# Side-chain swaps in a nanobody against a DUF4440 protein

The target is a DUF4440 domain-containing protein from Pseudomonadota.

Target sequence: MKVTDPKNLNKHFNELFRADDLDGMMALYESSAVLCLASGHVLNGSEQIREQMKTLLALRGELTSEHLSCVQRDDLAMLHAKWQFKGSDSAGNAIDIGGYSSKLAKKGEDGAWRYVMDLPVAFRP

Starting nanobody, numbered sequentially along its chain: QVQLQESGGGLVQPGGSLRLSCAASGSLFIFYGMGWYRQPPGKQREWVATIYHSGSTIYADSVKGRFAISRDNAKNTVYLQMNDLKPEDTAVYYCNAWLFVLESWGQGTQVTVSS

This is the structural model for those sequences.
Amino acid sequence: MKVTDPKNLNKHFNELFRADDLDGMMALYESSAVLCLASGHVLNGSEQIREQMKTLLALRGELTSEHLSCVQRDDLAMLHAKWQFKGSDSAGNAIDIGGYSSKLAKKGEDGAWRYVMDLPVAFRP
Amino acid sequence: QVQLQESGGGLVQPGGSLRLSCAASGSLFIFYGMGWYRQPPGKQREWVATIYHSGSTIYADSVKGRFAISRDNAKNTVYLQMNDLKPEDTAVYYCNAWLFVLESWGQGTQVTVSS
Repeated sequence: MKVTDPKNLNKHFNELFRADDLDGMMALYESSAVLCLASGHVLNGSEQIREQMKTLLALRGELTSEHLSCVQRDDLAMLHAKWQFKGSDSAGNAIDIGGYSSKLAKKGEDGAWRYVMDLPVAFRP
Repeated sequence: QVQLQESGGGLVQPGGSLRLSCAASGSLFIFYGMGWYRQPPGKQREWVATIYHSGSTIYADSVKGRFAISRDNAKNTVYLQMNDLKPEDTAVYYCNAWLFVLESWGQGTQVTVSS
């Protein structure tokens, strides 16, 4: 999938999540991308990020997001969104989490925008 | 979220072996990624090994081939088998767990490798 407008990255991610399409979700990340937890724990590169995405899919929940802003300069874009994930494990334990994400995306030579840095909970006031 | 408690530390001679355990309490354990970190005397905490929800593992170069991380989801426990121990492995070892945006740390267990 080729995303030509960075404002559409999160929408495509959510569509691929609903489709249970792990390969599609990972195609939205650059291979050297990082995913940073609020604690400072870092998932380096697409292989480590893929492990996190496997977990997200295994929880079998509903992921929604509300676009807040996209600031673009040349081939870089900063994306801000409010998201929520509601799901449950196989034993019926519920999970209801959410936050404000900040993501950096970059336009590649192929004209496609991809995530390069993903902070799913950027900050809590 | 999960609460973590390490055990199995102690004093061991160079070349010896030790098995650390990290017992987790709370729900959703099977979905947590689990890791071991260590803090050598006078140094910053450093990553040692990770085991993902999928069972995939990765290791720091300094411990590859000597340490093995594993998990027992039925017992909500993660292990670190440490073989061929060296004095530089001396540290407080910490267990870490994360699930998406949730993260927990244990209190640590001392491992001392000395003649």

All structures and binding outcomes described here are computed predictions rather than measurements.

## Round 1: S27L + S56R + L99A

The S27L + S56R + L99A mutant is predicted to be strongly affinity-reducing. In the starting binder, S27 in CDR1 rests against target N93, S56 in CDR2 hydrogen-bonds to target E51, and L99 in CDR3 meets target I95. The mutant cannot be placed reliably, so its contacts offer no explanation. The starting design remains the incumbent.

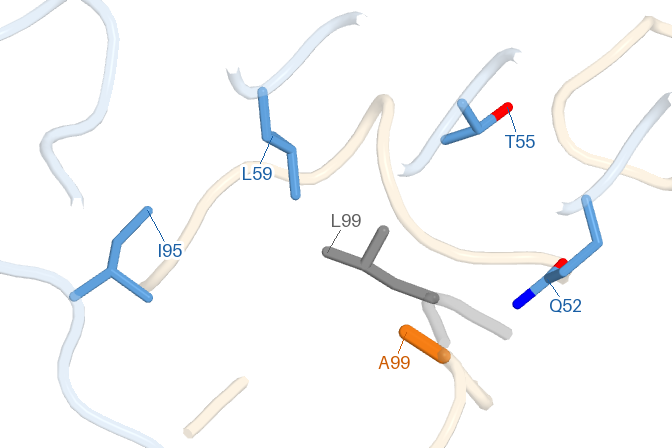
L99A near target Q52, T55, L59 and I95, with the old side chain gray, the new one orange and target residues blue. These views use one predicted model apiece and draw its polar contacts as dashes; the discussion ignores those that don't recur across predictions.

## Round 2: Y52F + I58L + F100W

After Y52F + I58L + F100W, the binder is predicted to hold the target more tightly than the incumbent does. In CDR3, W100 keeps the contacts with target Q52, L56 and I97 and adds M53 and W83, suggesting that the larger ring fills this mostly hydrophobic site better. In CDR2, F52 reaches target L43 as well as E51, and L58 settles against target Q48. All three swaps are carried forward and share the credit.

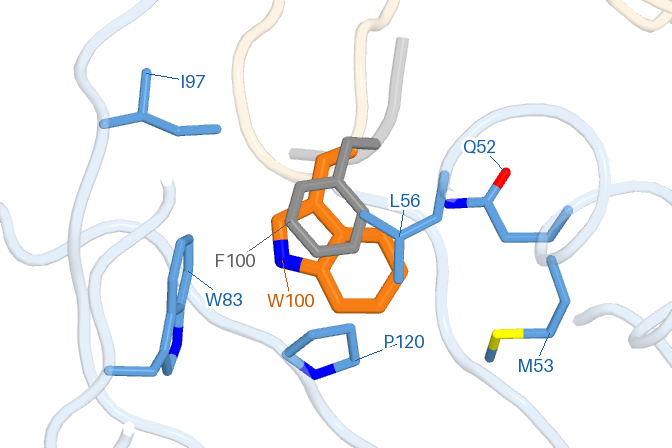
F100W among target Q52, M53, L56, W83 and I97.

## Round 3: S27P + F31W + S54R

When introduced into this binder, S27P + F31W + S54R greatly impairs predicted binding. Binder S54 gives up its hydrogen bond to target E51, and the arginine lies beside target K54, where like charges probably repel. In CDR1, P27 loses target N93, while W31 keeps the old ring's contacts and adds a hydrogen bond to target D89. The incumbent stands.

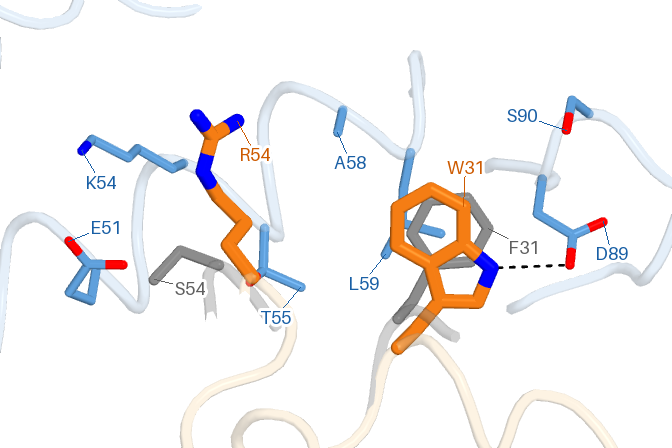
F31W and S54R with target E51, K54, A58, L59 and D89.

## Round 4: S54R + W98S + L99V

Prediction classes S54R + W98S + L99V as sharply affinity-reducing. The bond from binder position 54 to target E51 disappears again. In CDR3, W98 lies against target L37 and hydrogen-bonds to Q52, and the small serine does neither. V99 keeps target L59 and adds T55, so the other swaps seem the likelier causes. None is kept.

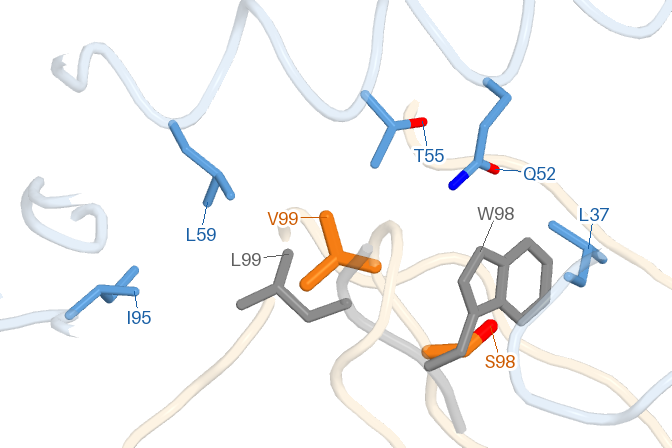
L99V and W98S with target L37, Q52, T55 and L59.

## Round 5: L28F + S54L + L99N

With L28F + S54L + L99N, the modelled hold is far looser than the incumbent's. The binder shifts, and F28 loses the leucine's contacts with target D89, N93 and I95. Binder L54 has no hydroxyl to offer target E51, while N99 trades target L59 for a backbone hydrogen bond to S39. The swaps are discarded.

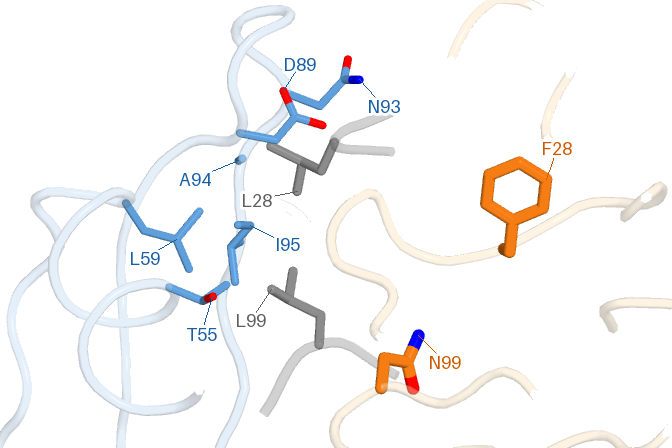
L99N and L28F with target L59, D89, N93 and I95.

## Round 6: W98S + V101Y + L102W

Introducing W98S + V101Y + L102W into CDR3 is predicted to impair binding. S98 again loses target L37 and Q52, and W102 leaves target I97 to graze A38. Y101 retains target W83 and P120 and hydrogen-bonds to D118, but gives up V121 and A122. The added bulk apparently fails to replace the lost nonpolar fit, and the incumbent stays.

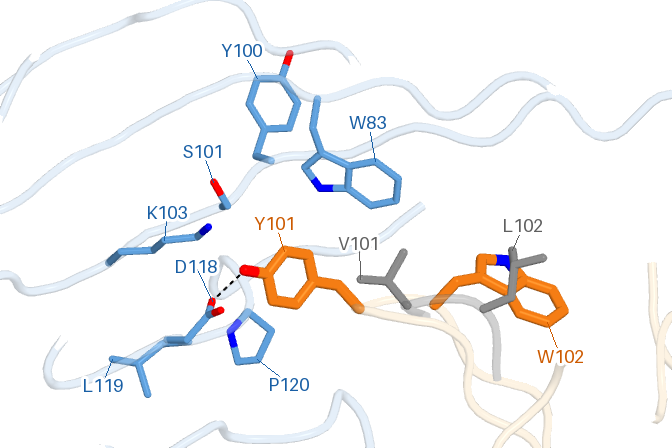
V101Y and L102W with target W83, S101, D118 and P120.

## Round 7: F52L + E103R

The F52L + E103R mutant has a much lower computed affinity and is dropped. In the incumbent, F52 lies against target L43 and E51, and E103 in CDR3 hydrogen-bonds to the backbone of target S39. Removing the ring or reversing the charge could disrupt either patch, but there is no dependable model of this complex.

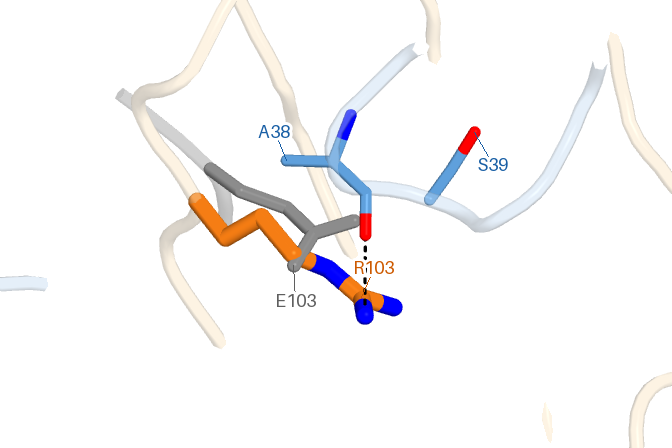
E103R beside target A38 and S39.

## Round 8: F31L + F52R + L58Q

After F31L + F52R + L58Q, the binder is expected to grip far more loosely than the incumbent. The swaps remove the ring facing target A58, L59 and D89 and make polar the CDR2 side chains that cover target L43, Q48 and E51. Lost packing is a plausible cause, though the mutant's placement is uncertain. The incumbent is unchanged.

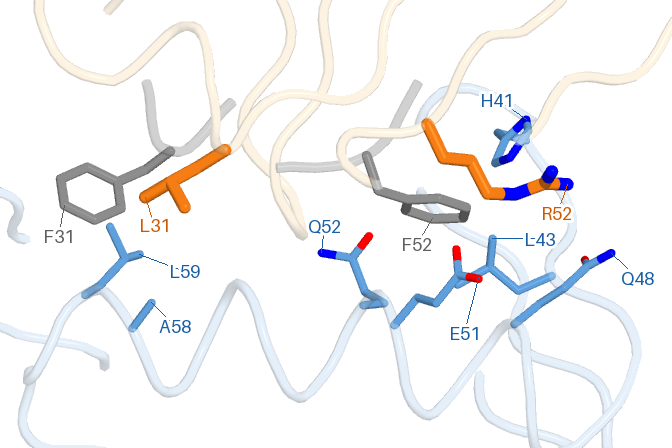
F31L and F52R with target L43, Q48, E51, A58 and L59.

## Round 9: F31D + G33S + L58F

In this binder, F31D + G33S + L58F improves predicted binding. The pose shifts, and F58 spans E47, Q48 and E51 on the target helix, where leucine meets only Q48. Binder D31 hydrogen-bonds to the side chain and backbone of target S90, which may offset the like charge of nearby D89. Binder S33 only brushes target T55.

Elsewhere, binder L28 moves from target D89 and I95 to A91, and framework Y37 gains hydrogen bonds to target H41 and the V42 backbone. The swaps enter the incumbent together, their separate contributions unresolved.

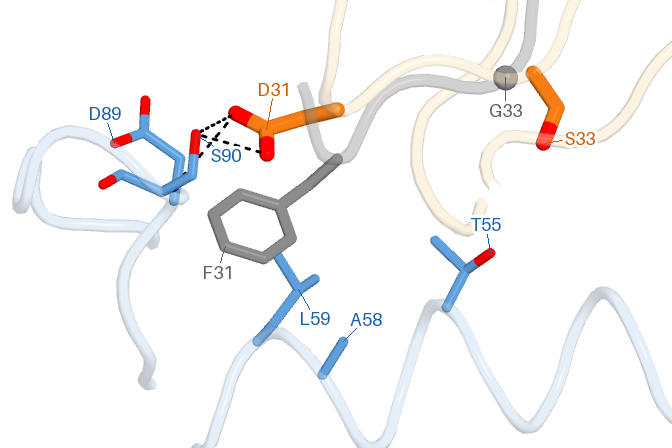
F31D and G33S with target T55, L59, D89 and S90.

## Round 10: F52Y + S54I + W100F

The computed verdict on F52Y + S54I + W100F is strongly affinity-reducing. I54 exchanges the hydrogen bond to target E51 for contact with K54. F100 loses target M53 but reaches W83, F85 and I97, and Y52 trades target L43 for a bond to the Q48 backbone. The missing serine is a plausible culprit, and the set is rejected.

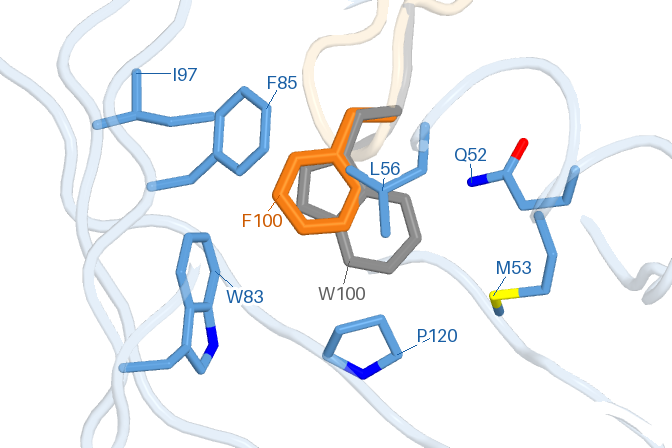
W100F among target Q52, M53, L56, W83, F85 and I97.

## Round 11: F52L + S54T

Following F52L + S54T, the predicted hold is much weaker than the incumbent's. Leucine removes the ring lying across target L43, Q48 and E51. Threonine keeps a hydroxyl, but its methyl group might hinder bonding to target E51. Without a trustworthy pose, neither idea can be checked, and neither swap is retained.

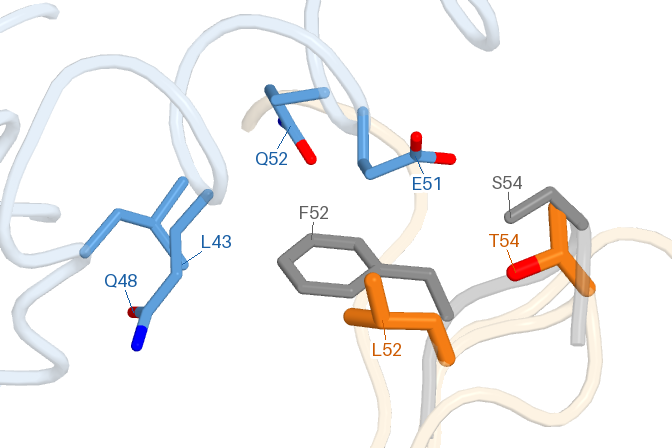
F52L and S54T with target L43, Q48, E51 and Q52.

## Round 12: D31E + F52L

Placed in this binder, D31E + F52L severely impairs modelled binding. Glutamate lengthens the side chain that bonds to target S90, and binder position 52 again loses its ring. No reliable complex emerges, as with the earlier F52L mutants, which casts suspicion on the shared swap. The incumbent remains.

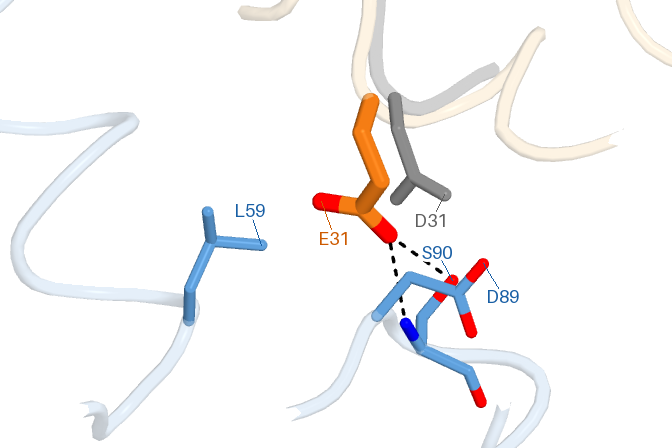
D31E near target L59, D89 and S90.

## Round 13: F52D + S56T + F58L

The F52D + S56T + F58L mutant is classed as greatly reducing predicted affinity. It removes both CDR2 rings from the target helix and alters a serine that bonds to target E51. Binder D52 might also repel that glutamate, although the new contacts cannot be established. Nothing is carried forward.

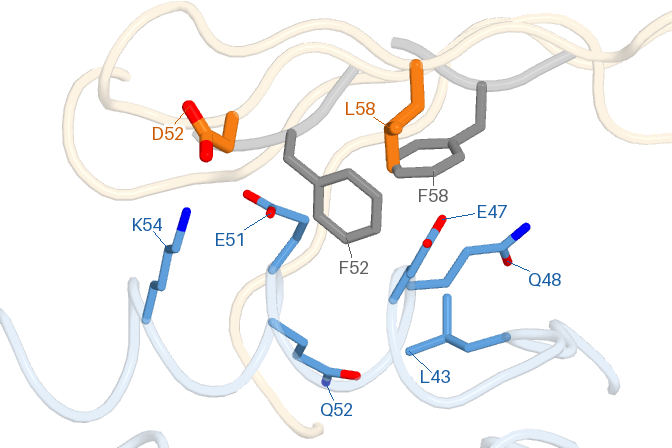
F52D and F58L with target L43, E47, Q48 and E51.

## Round 14: F52Y + N96D + V101D

After F52Y + N96D + V101D, the binder is predicted to hold on more loosely than the incumbent. Binder V101 nestles among target L37, W83, P120 and A122, whereas aspartate meets only V121, probably because a charge suits this nonpolar patch poorly. New hydrogen bonds from Y52 to target Q48 and from D96 to target H41 apparently do not compensate. The swaps are set aside.

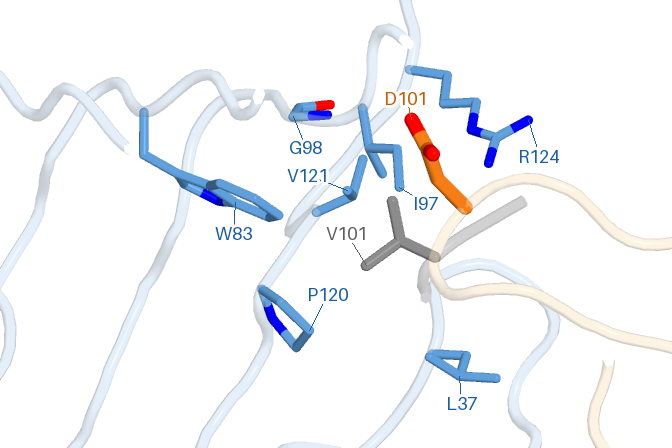
V101D among target L37, W83, P120 and V121.

## Round 15: D31L + F58H + L102Y

Adding D31L + F58H + L102Y greatly impairs computed binding. L31 touches target L59 but loses the hydrogen bonds to S90. H58 makes no lasting contact with the target helix, and binder S56 loses its bond to target E51. Y102 still meets target I97, so the cost seems to lie in CDR1 and CDR2. The incumbent is kept.

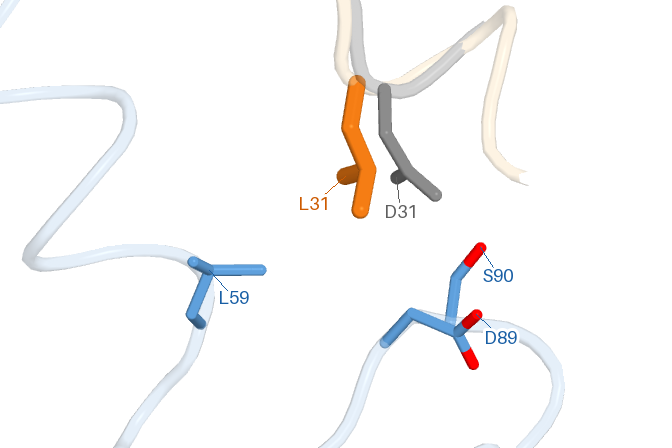
D31L near target L59, D89 and S90.

## Round 16: L28E + F52L + S56G

The L28E + F52L + S56G mutant is predicted to be strongly affinity-reducing. L52 keeps target E51 but loses L43 and Q48, supporting the inference that leucine covers too little here. G56 forfeits the serine's hydrogen bond to target E51, while E28 still rests on target A91. The mutant is not adopted.

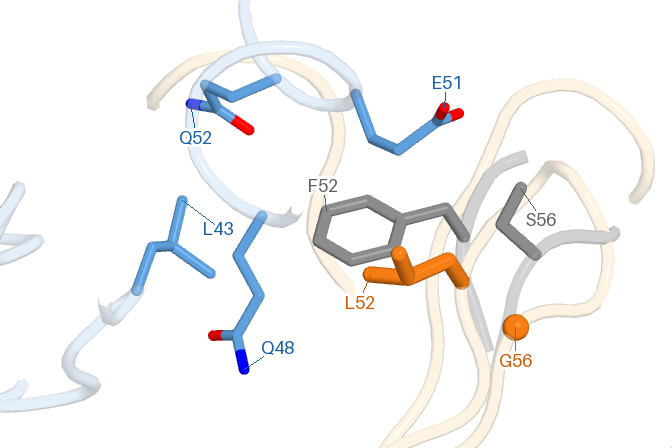
F52L and S56G with target L43, Q48, E51 and Q52.

## Round 17: D31E + S54G + E103R

With D31E + S54G + E103R, the expected grip is far looser than the incumbent's. G54 loses target E51, and R103 keeps a bond to the target A38 backbone but loses those to S39. E31 preserves the bonds to target S90, though it also presses against the like-charged D89. The missing hydrogen bonds may explain the decline, and the incumbent stays.

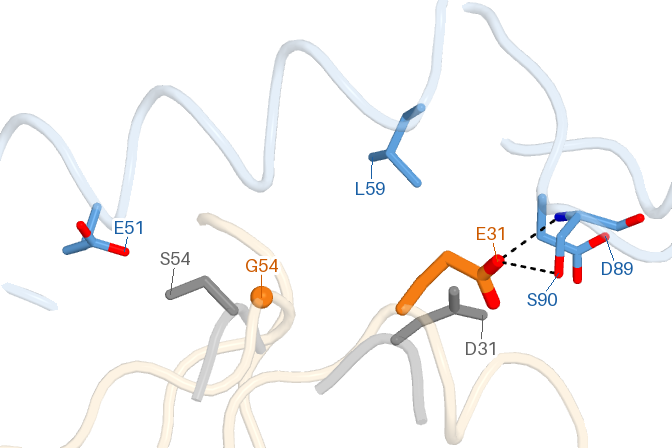
D31E and S54G with target E51, L59, D89 and S90.

## Round 18: D31V + W100S

When introduced together, D31V + W100S impairs predicted binding. V31 loses the bonds to target S90 and only skims T55, L59 and D89. S100 retains target L56 but loses Q52 and M53, presumably leaving the tryptophan's site underfilled. Both swaps are dropped.

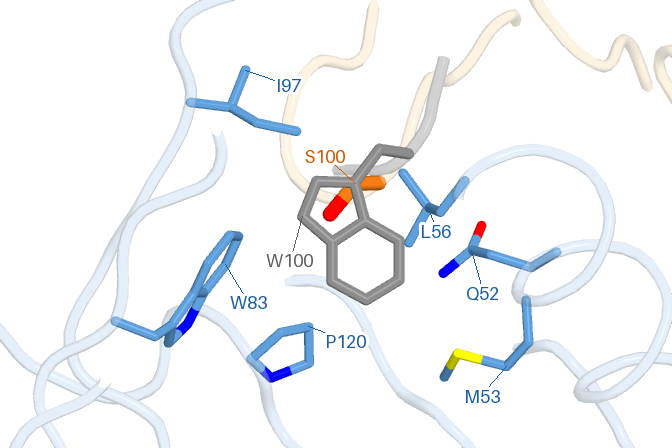
W100S among target Q52, M53, L56 and W83.

## Round 19: H53P + N96T

The H53P + N96T mutant is predicted to be affinity-enhancing. In CDR2, P53 sits against target T55, which histidine only grazes, and proline may also stiffen the loop. In CDR3, T96 gives up a marginal contact with target H41. Binder F52 also loses target L43, and framework W105 its hydrogen bond to target S39, so the contacts explain the gain only partly. Both swaps are carried forward.

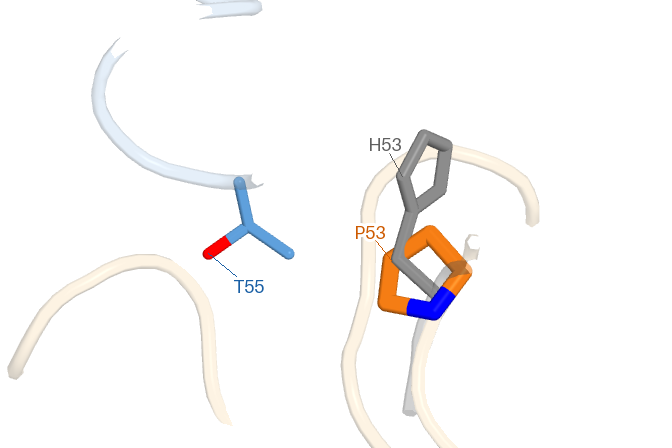
H53P beside target T55.

## The combined swaps: F31D + G33S + Y52F + H53P + I58F + N96T + F100W

The best design combines rounds 2, 9 and 19. It is predicted to bind far better than the starting nanobody, with a confidently modelled interface.

Final sequence: QVQLQESGGGLVQPGGSLRLSCAASGSLFIDYSMGWYRQPPGKQREWVATIFPSGSTFYADSVKGRFAISRDNAKNTVYLQMNDLKPEDTAVYYCTAWLWVLESWGQGTQVTVSS

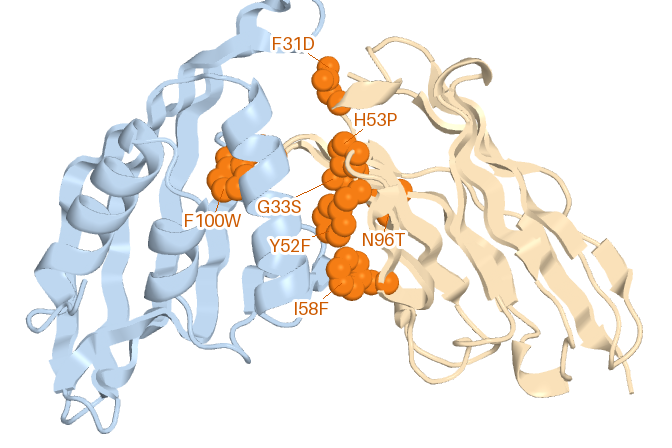
The whole final complex, with the target pale blue, the binder pale orange and side chains that differ from the start as orange spheres.

## What this target wants from a binder

Because no swap is tested alone, preferences at single positions are inferences. Along the target helix bearing E47, Q48 and E51, the predictions favor phenylalanines at binder positions 52 and 58, with serines at 54 and 56 donating hydrogen bonds to target E51. Binder P53 adds contact with target T55.

In CDR3, they favor large rings beside aliphatic side chains: W98 against target L37, H41 and Q52, W100 against target Q52, M53, L56 and W83, and a compact V101 in the nonpolar patch around target P120. Binder L99 and L102 cover target L59 and I97, respectively. At the target's loops they favor hydrogen-bond acceptors, with binder D31 meeting S90 and binder E103 meeting A38 and S39, while framework Y37 bonds to target H41.

The predictions disfavor designs that remove the ring at binder position 52, replace either serine facing target E51, or shrink either CDR3 tryptophan. They also count against a charge at binder position 101, arginine at 103, and a positive side chain beside target K54.